The target is a bacterial integron gene cassette protein. The site is a surface of beta strands and adjoining loops, where aromatic and aliphatic side chains lie alongside charged ones.

Target sequence: MKLKAIVSVAALTFGLGSVAYAADYFPPERINCKLTQAGKLSCEGFNHQYLIEDVSSANLTRKDEIFYFVSGAAFFTPNMSESTVYFTYKNADLKIVKIKSAATTIRPDFTTGSWQRIQDDLFICNAGYMHCPITNLPGTHG

The starting design is a 66-residue minibinder that meets the site with two helices: MKLSAKEKKEKLWKEFLKKAKKFSKTKKEYEKEMEKGNLKKAKEKYEEFMDDFDDALDAYYDYLLN

A model of the two together, with the target as the first chain:
């Protein structure tokens, strides 16, 4: 007699049941950027479903350069359901690149982040990359 | 005119706030044109407030550098 009875165990989910969290995405501390042969900004180090390249303030080369997080900025559109989020990065020579939210449903996470309202419509986050999350991400429950 | 480091920092902050206020104003102008349904003028106002947004971010960056 080698078999124990097959026990149909009801899954016990005590203490770990139904925990729903708003998904957050934190901008990376650093990214690598260059110009493509077409002269467009191309960056790596973040999820392109959430953030995309925008513009650079400097003449970049086609060689990868390291850029470090500086700050976030955001505003909402007139219908209040959409927002635009920008993250500014700088390299050692103080040249700037900007990346932005990939979808208008992406917004600052005011609950977990240190986003500060400046004037009526501008939000700024400068407390470090770990304090500037975005939420309502594509492909999640939002 | 020569400014102390503290006075320069304060000037840059005031310049940023001025740009942020201008951005808010032009964004409201865009919102009014969208509400009216004047899409050609709304597009022009969108470009204007996005330029003002970029100016505010540049001013903020200058403030952070100093």

Every structure and binding outcome here is computed, and none has been measured. Each candidate makes its changes on the template, meaning the best binder so far.

The F23->M + K27->R + L65->F variant shows much poorer predicted binding, so the template stays. In helix 1, M23 loses the phenylalanine's contact with target F75. R27 gains a salt bridge to target D121 but gives up F75 and a hydrogen bond to the F76 backbone. In helix 2, F65 shifts from target L94 to V70 and K90. Binder K28 and D54 also lose their salt bridges, so the damage seems spread across the interface.

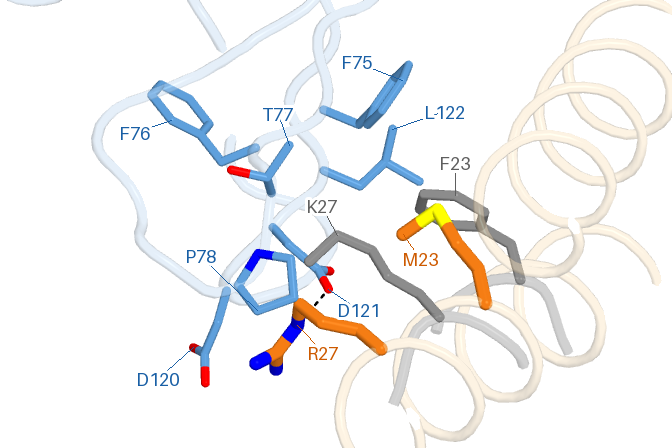
K27->R and F23->M near target F75, F76, D121 and L122, with old side chains gray, new ones orange and target residues blue. The close-ups each come from a single predicted structure, whose polar contacts are dashed; only those that persist from model to model count as bonds in the text.

The thing to know about F49->Y + D54->L is that it is predicted to weaken the interaction greatly. In the template's helix 2, F49 rests against target F75 and D54 pairs with target K98. The candidate cannot be placed reliably, but adding a hydroxyl at a greasy contact and removing a charge partner are both plausible costs.

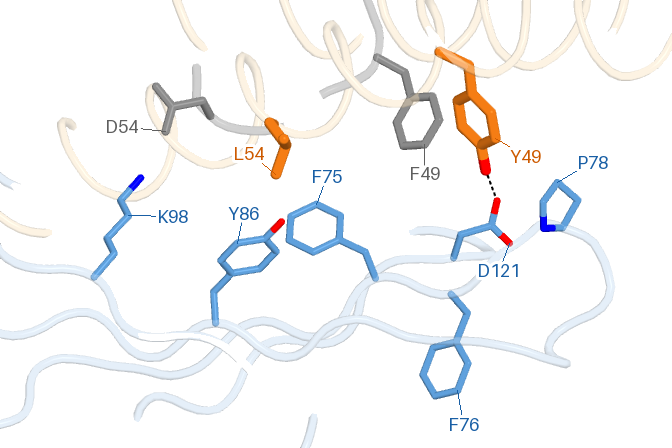
F49->Y and D54->L near target F75, Y86 and K98.

K21->M + E31->I + L57->F on the binder: predicted binding far down against the template. Originally, K21 grazes target Q119, E31 lies against target P78, and L57 covers target A73. No dependable pose emerges to show new contacts. A rigid ring may fit poorly where leucine sits, though the helix 1 changes could also be responsible.

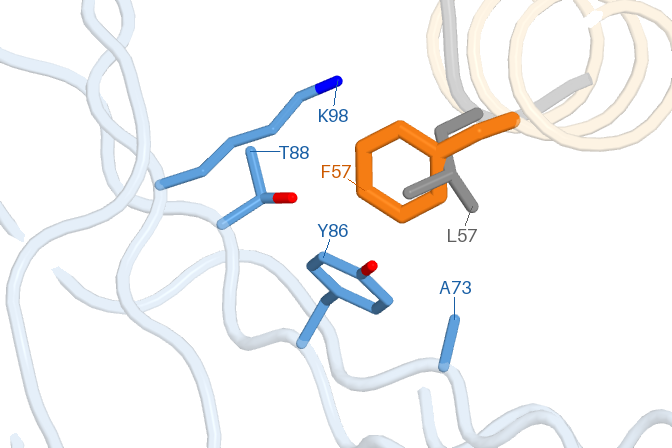
L57->F near target A73, Y86, T88 and K98.

Applied to the template, F16->M + K27->R + K28->N strongly disfavors modelled binding. These helix 1 changes replace the ring lying on target I118, L122 and I124, the lysine bonded to the target's F76 backbone, and the lysine paired with target D120. Neutral asparagine cannot keep that salt bridge, but with the new pose uncertain, the other effects are unclear.

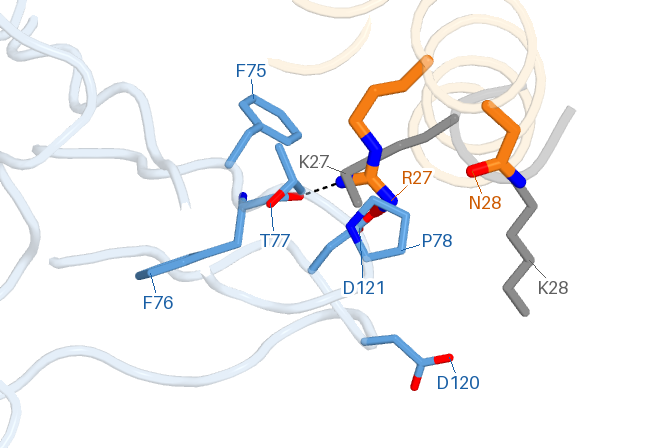
K27->R and K28->N near target F76, D120 and D121.

With F16->Y + F49->L + L57->K, binding is expected to fall sharply relative to the template. The original side chains make hydrophobic contacts: F16 around target L122, F49 with target F75, and L57 with target A73. The model finds no convincing placement, perhaps because burying a hydroxyl and a charge means stripping away their water.

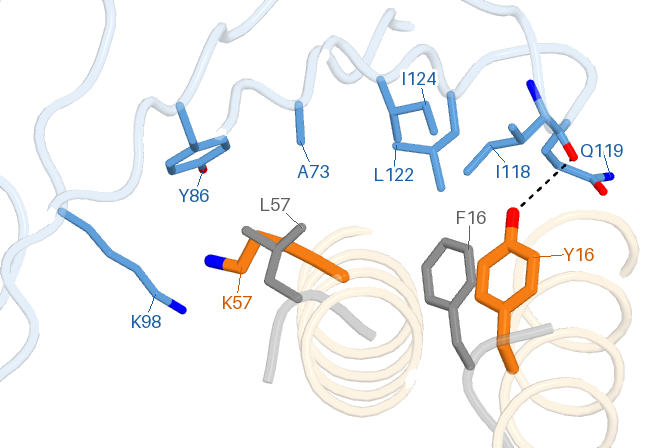
F16->Y and L57->K near target A73, I118, L122 and I124.

By the model's reckoning, A5->P + K8->L + Y60->F is a stronger binder than the template. In helix 2, Y60 touches target I124 and hydrogen-bonds to N126. F60 gives up that bond and packs against target S71, I124 and N126, suggesting that the ring settles better without its hydroxyl. Binder positions 5 and 8 make no lasting target contact before or after, but could affect helix 1 itself. All three changes enter the template.

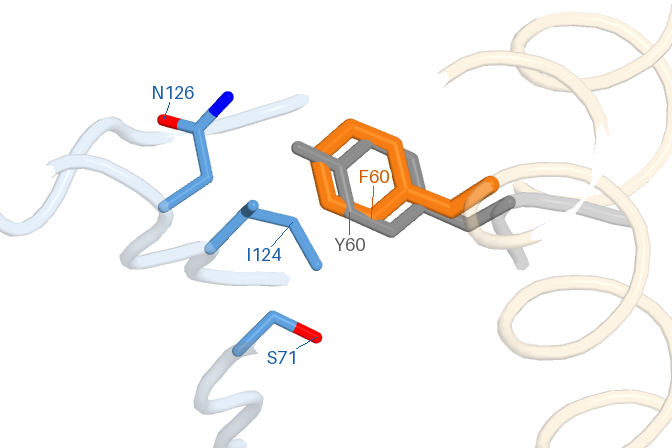
Y60->F near target S71, I124 and N126.

The K21->E + K27->V variant shows far poorer computed binding than this new template. Binder position 21 only brushes target Q119 with either charge. The short V27 merely skims target P78 and D121, losing the lysine's hold on F75 and the F76 backbone, while binder Y61 loses its hydrogen bond to target L94. A more negative helix 1 may also suit the acidic target loop at D120 and D121 less well.

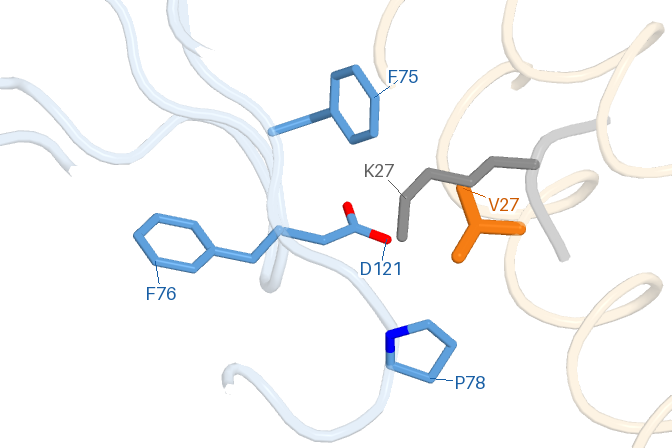
K27->V near target F75, F76, P78 and D121.

The thing to know about A20->G + S24->T is that it weakens the predicted interaction. In helix 1, G20 loses alanine's light touch on target I118, and T24 loses serine's hydrogen bond and close packing with target D121. Flexible glycine and beta-branched threonine are also poor helix formers, which may add to the cost.

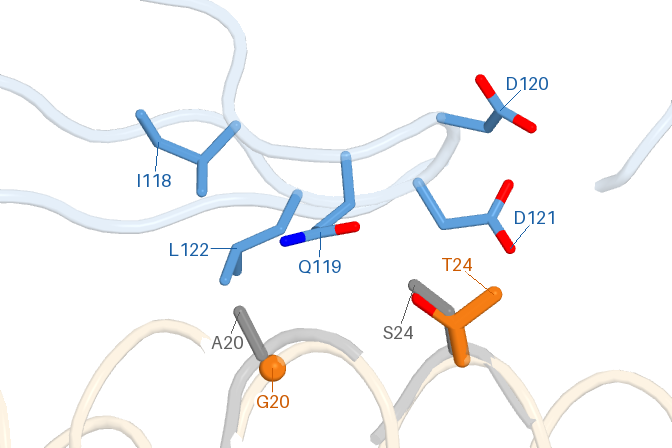
S24->T and A20->G near target I118, Q119, D121 and L122.

K27->V + Y61->I on the binder: predicted binding about flat, and the template is kept. V27 retains only target D121. In helix 2, Y61 lies across target V70, K90 and I96 and bonds to the L94 backbone, whereas I61 meets target T88 instead. New contacts, including binder W13 with target I124 and binder L57 with target Y86, may compensate. Valine at 27 is therefore tolerable in some company, and cannot simply be blamed for the earlier drop.

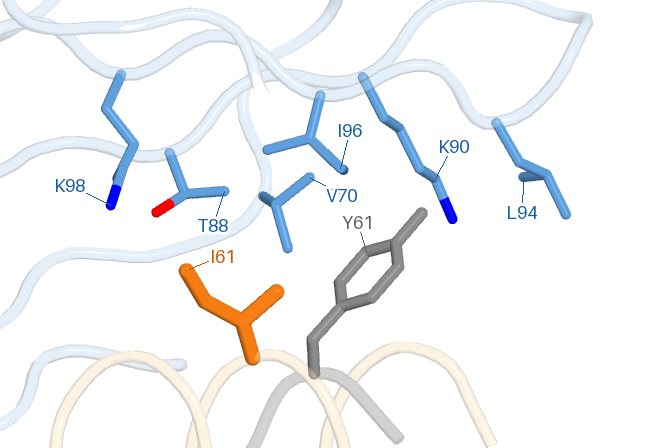
Y61->I near target V70, T88, K90, L94 and I96.

Applied to the template, L57->R + F60->R heavily disfavors binding in the model. Long, charged side chains replace the helix 2 residues covering target A73, S71 and I124, and no trustworthy pose results. Arginine is probably hard to bury here, and nearby target K98 could repel it.

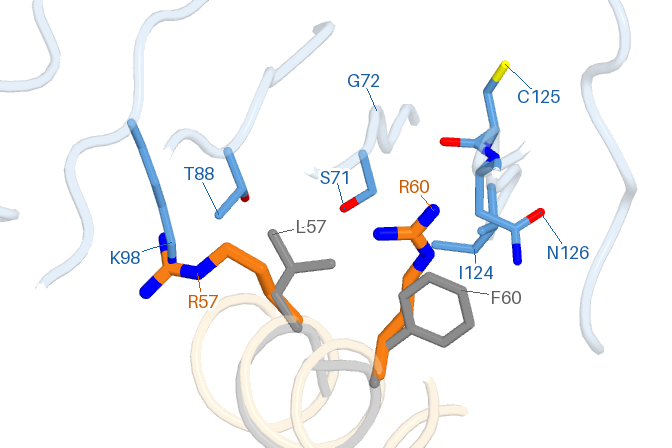
L57->R and F60->R, overlaid on the template's pose, near target S71, K98, I124 and N126.

Once F49->L + L57->Q + L64->A is made, binding is expected to decrease steeply. Helix 2 loses a ring against target F75, turns polar over target A73, and shortens a leucine that just reaches target V70, S71 and N126. The resulting arrangement is uncertain, but a thinner hydrophobic face is a reasonable explanation.

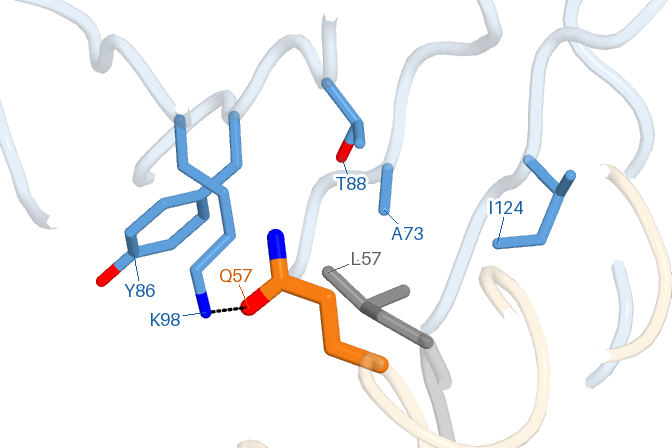
L57->Q near target A73, Y86 and T88.

By the model's reckoning, K27->A + F53->L + D54->N is a much weaker binder than the template. F53 sits in the middle of the interface among target A73, F75, Y86 and L122, a space leucine may fill less well. A27 cannot hydrogen-bond to target F76 as lysine does, and N54 has no charge to offer target K98. Without a reliable pose, these remain inferences.

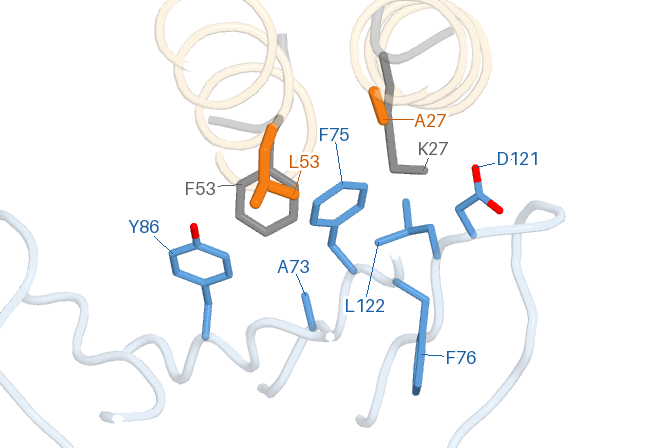
F53->L and K27->A near target A73, F75, Y86 and L122.

The F53->G + L57->Y variant shows much poorer predicted binding. Glycine removes the central ring from target F75 and Y86 and may loosen helix 2, while tyrosine adds bulk one turn along, over target A73. The binder finds no settled position, so the added ring apparently cannot stand in for the missing one.

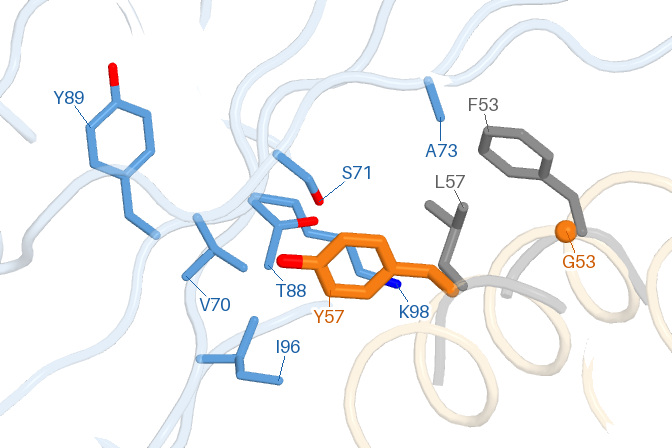
L57->Y and F53->G, overlaid on the template's pose, near target A73, T88 and I96.

The thing to know about K27->F + Y61->W is that it greatly weakens the modelled interaction. K27 and Y61 hydrogen-bond to the target backbone at F76 and L94, toward opposite ends of the site. Phenylalanine has no side-chain donor, and tryptophan carries its donor elsewhere on a larger ring. Lost bonds or crowding could explain the result, though the new contacts are unresolved.

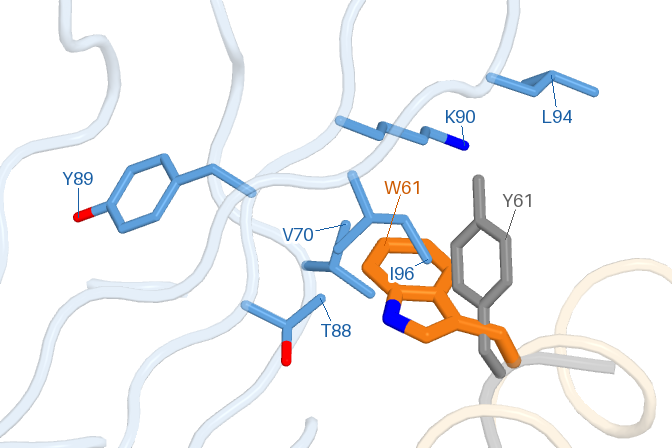
Y61->W, overlaid on the template's pose, near target V70, K90, L94 and I96.

F53->I + D54->Y + F60->E on the binder: computed binding roughly level, so the template stands. I53 keeps target F75 and Y86 but loses A73 and L122. Y54 trades the salt bridge to target K98 for packing on Y86 and a hydrogen bond to the target's own D54. E60 replaces ring packing with a hydrogen bond to target S71. These gains may offset the smaller side chain at binder position 53.

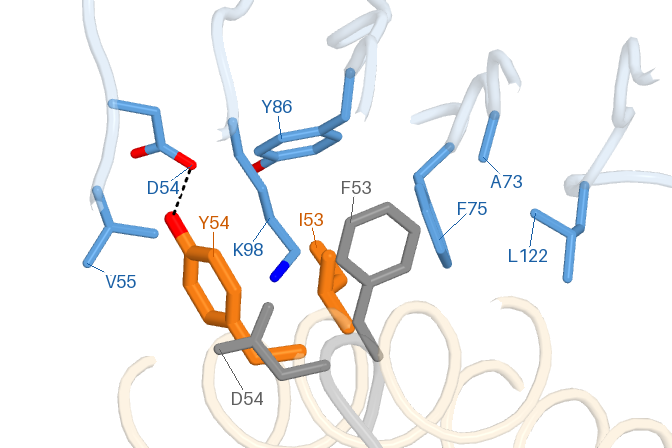
Binder F53->I and D54->Y near target D54, F75, Y86 and K98.

Applied to the template, K43->E + F49->M favors predicted binding, and both changes are kept. M49 packs against target F75 as phenylalanine does, and its flexible, sulfur-containing chain may follow that ring more comfortably. Binder position 43, also in helix 2, has no persistent target contact either way, though reversing its charge could matter indirectly. The contacts do not reveal which change helps.

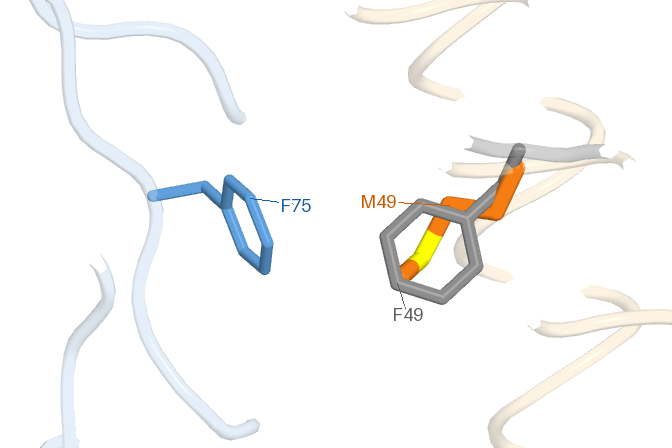
F49->M beside target F75.

The best design overall carries A5->P + K8->L + K43->E + F49->M + Y60->F. It has a confidently modelled interface and is predicted to bind far better than the start.

Final sequence: MKLSPKELKEKLWKEFLKKAKKFSKTKKEYEKEMEKGNLKKAEEKYEEMMDDFDDALDAFYDYLLN

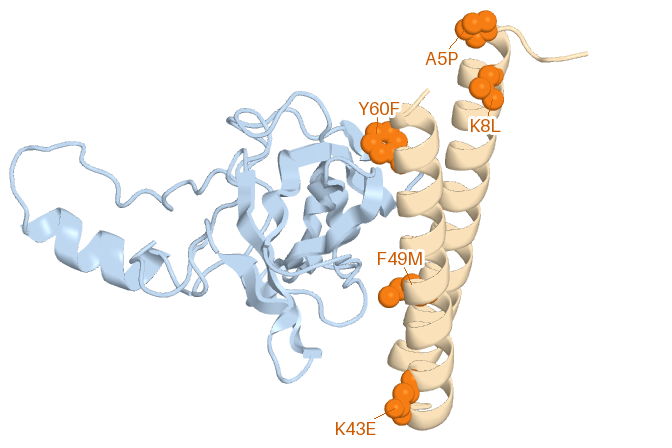
The final complex, with the target pale blue, the binder pale orange and side chains that differ from the start as orange spheres.

For this target, the predictions favor a hydrophobic face spanning both helices. Binder F16 covers target I118, L122 and I124, while binder F23, M49, M50 and F53 gather around target F75. Binder L57 sits over target A73, and F60 lies by target I124. Methionine at 49 and phenylalanine at 60 belong to the favored combinations, although neither is tested alone.

Around that face, the predictions favor polar side chains with partners: binder S24 and K27 with target D121, K28 with target D120, D54 and D58 with target K98, and K27 and Y61 with the target backbone. Binder positions 27, 53, 54, 60 and 61 accept some substitutions at no clear predicted cost when new contacts appear alongside them.

The predictions argue against glycine in the contact face and against removing polar partners without replacement. They also suggest keeping leucine at 57: every candidate with an aromatic, polar or charged residue there fares far worse, though always in company with other changes.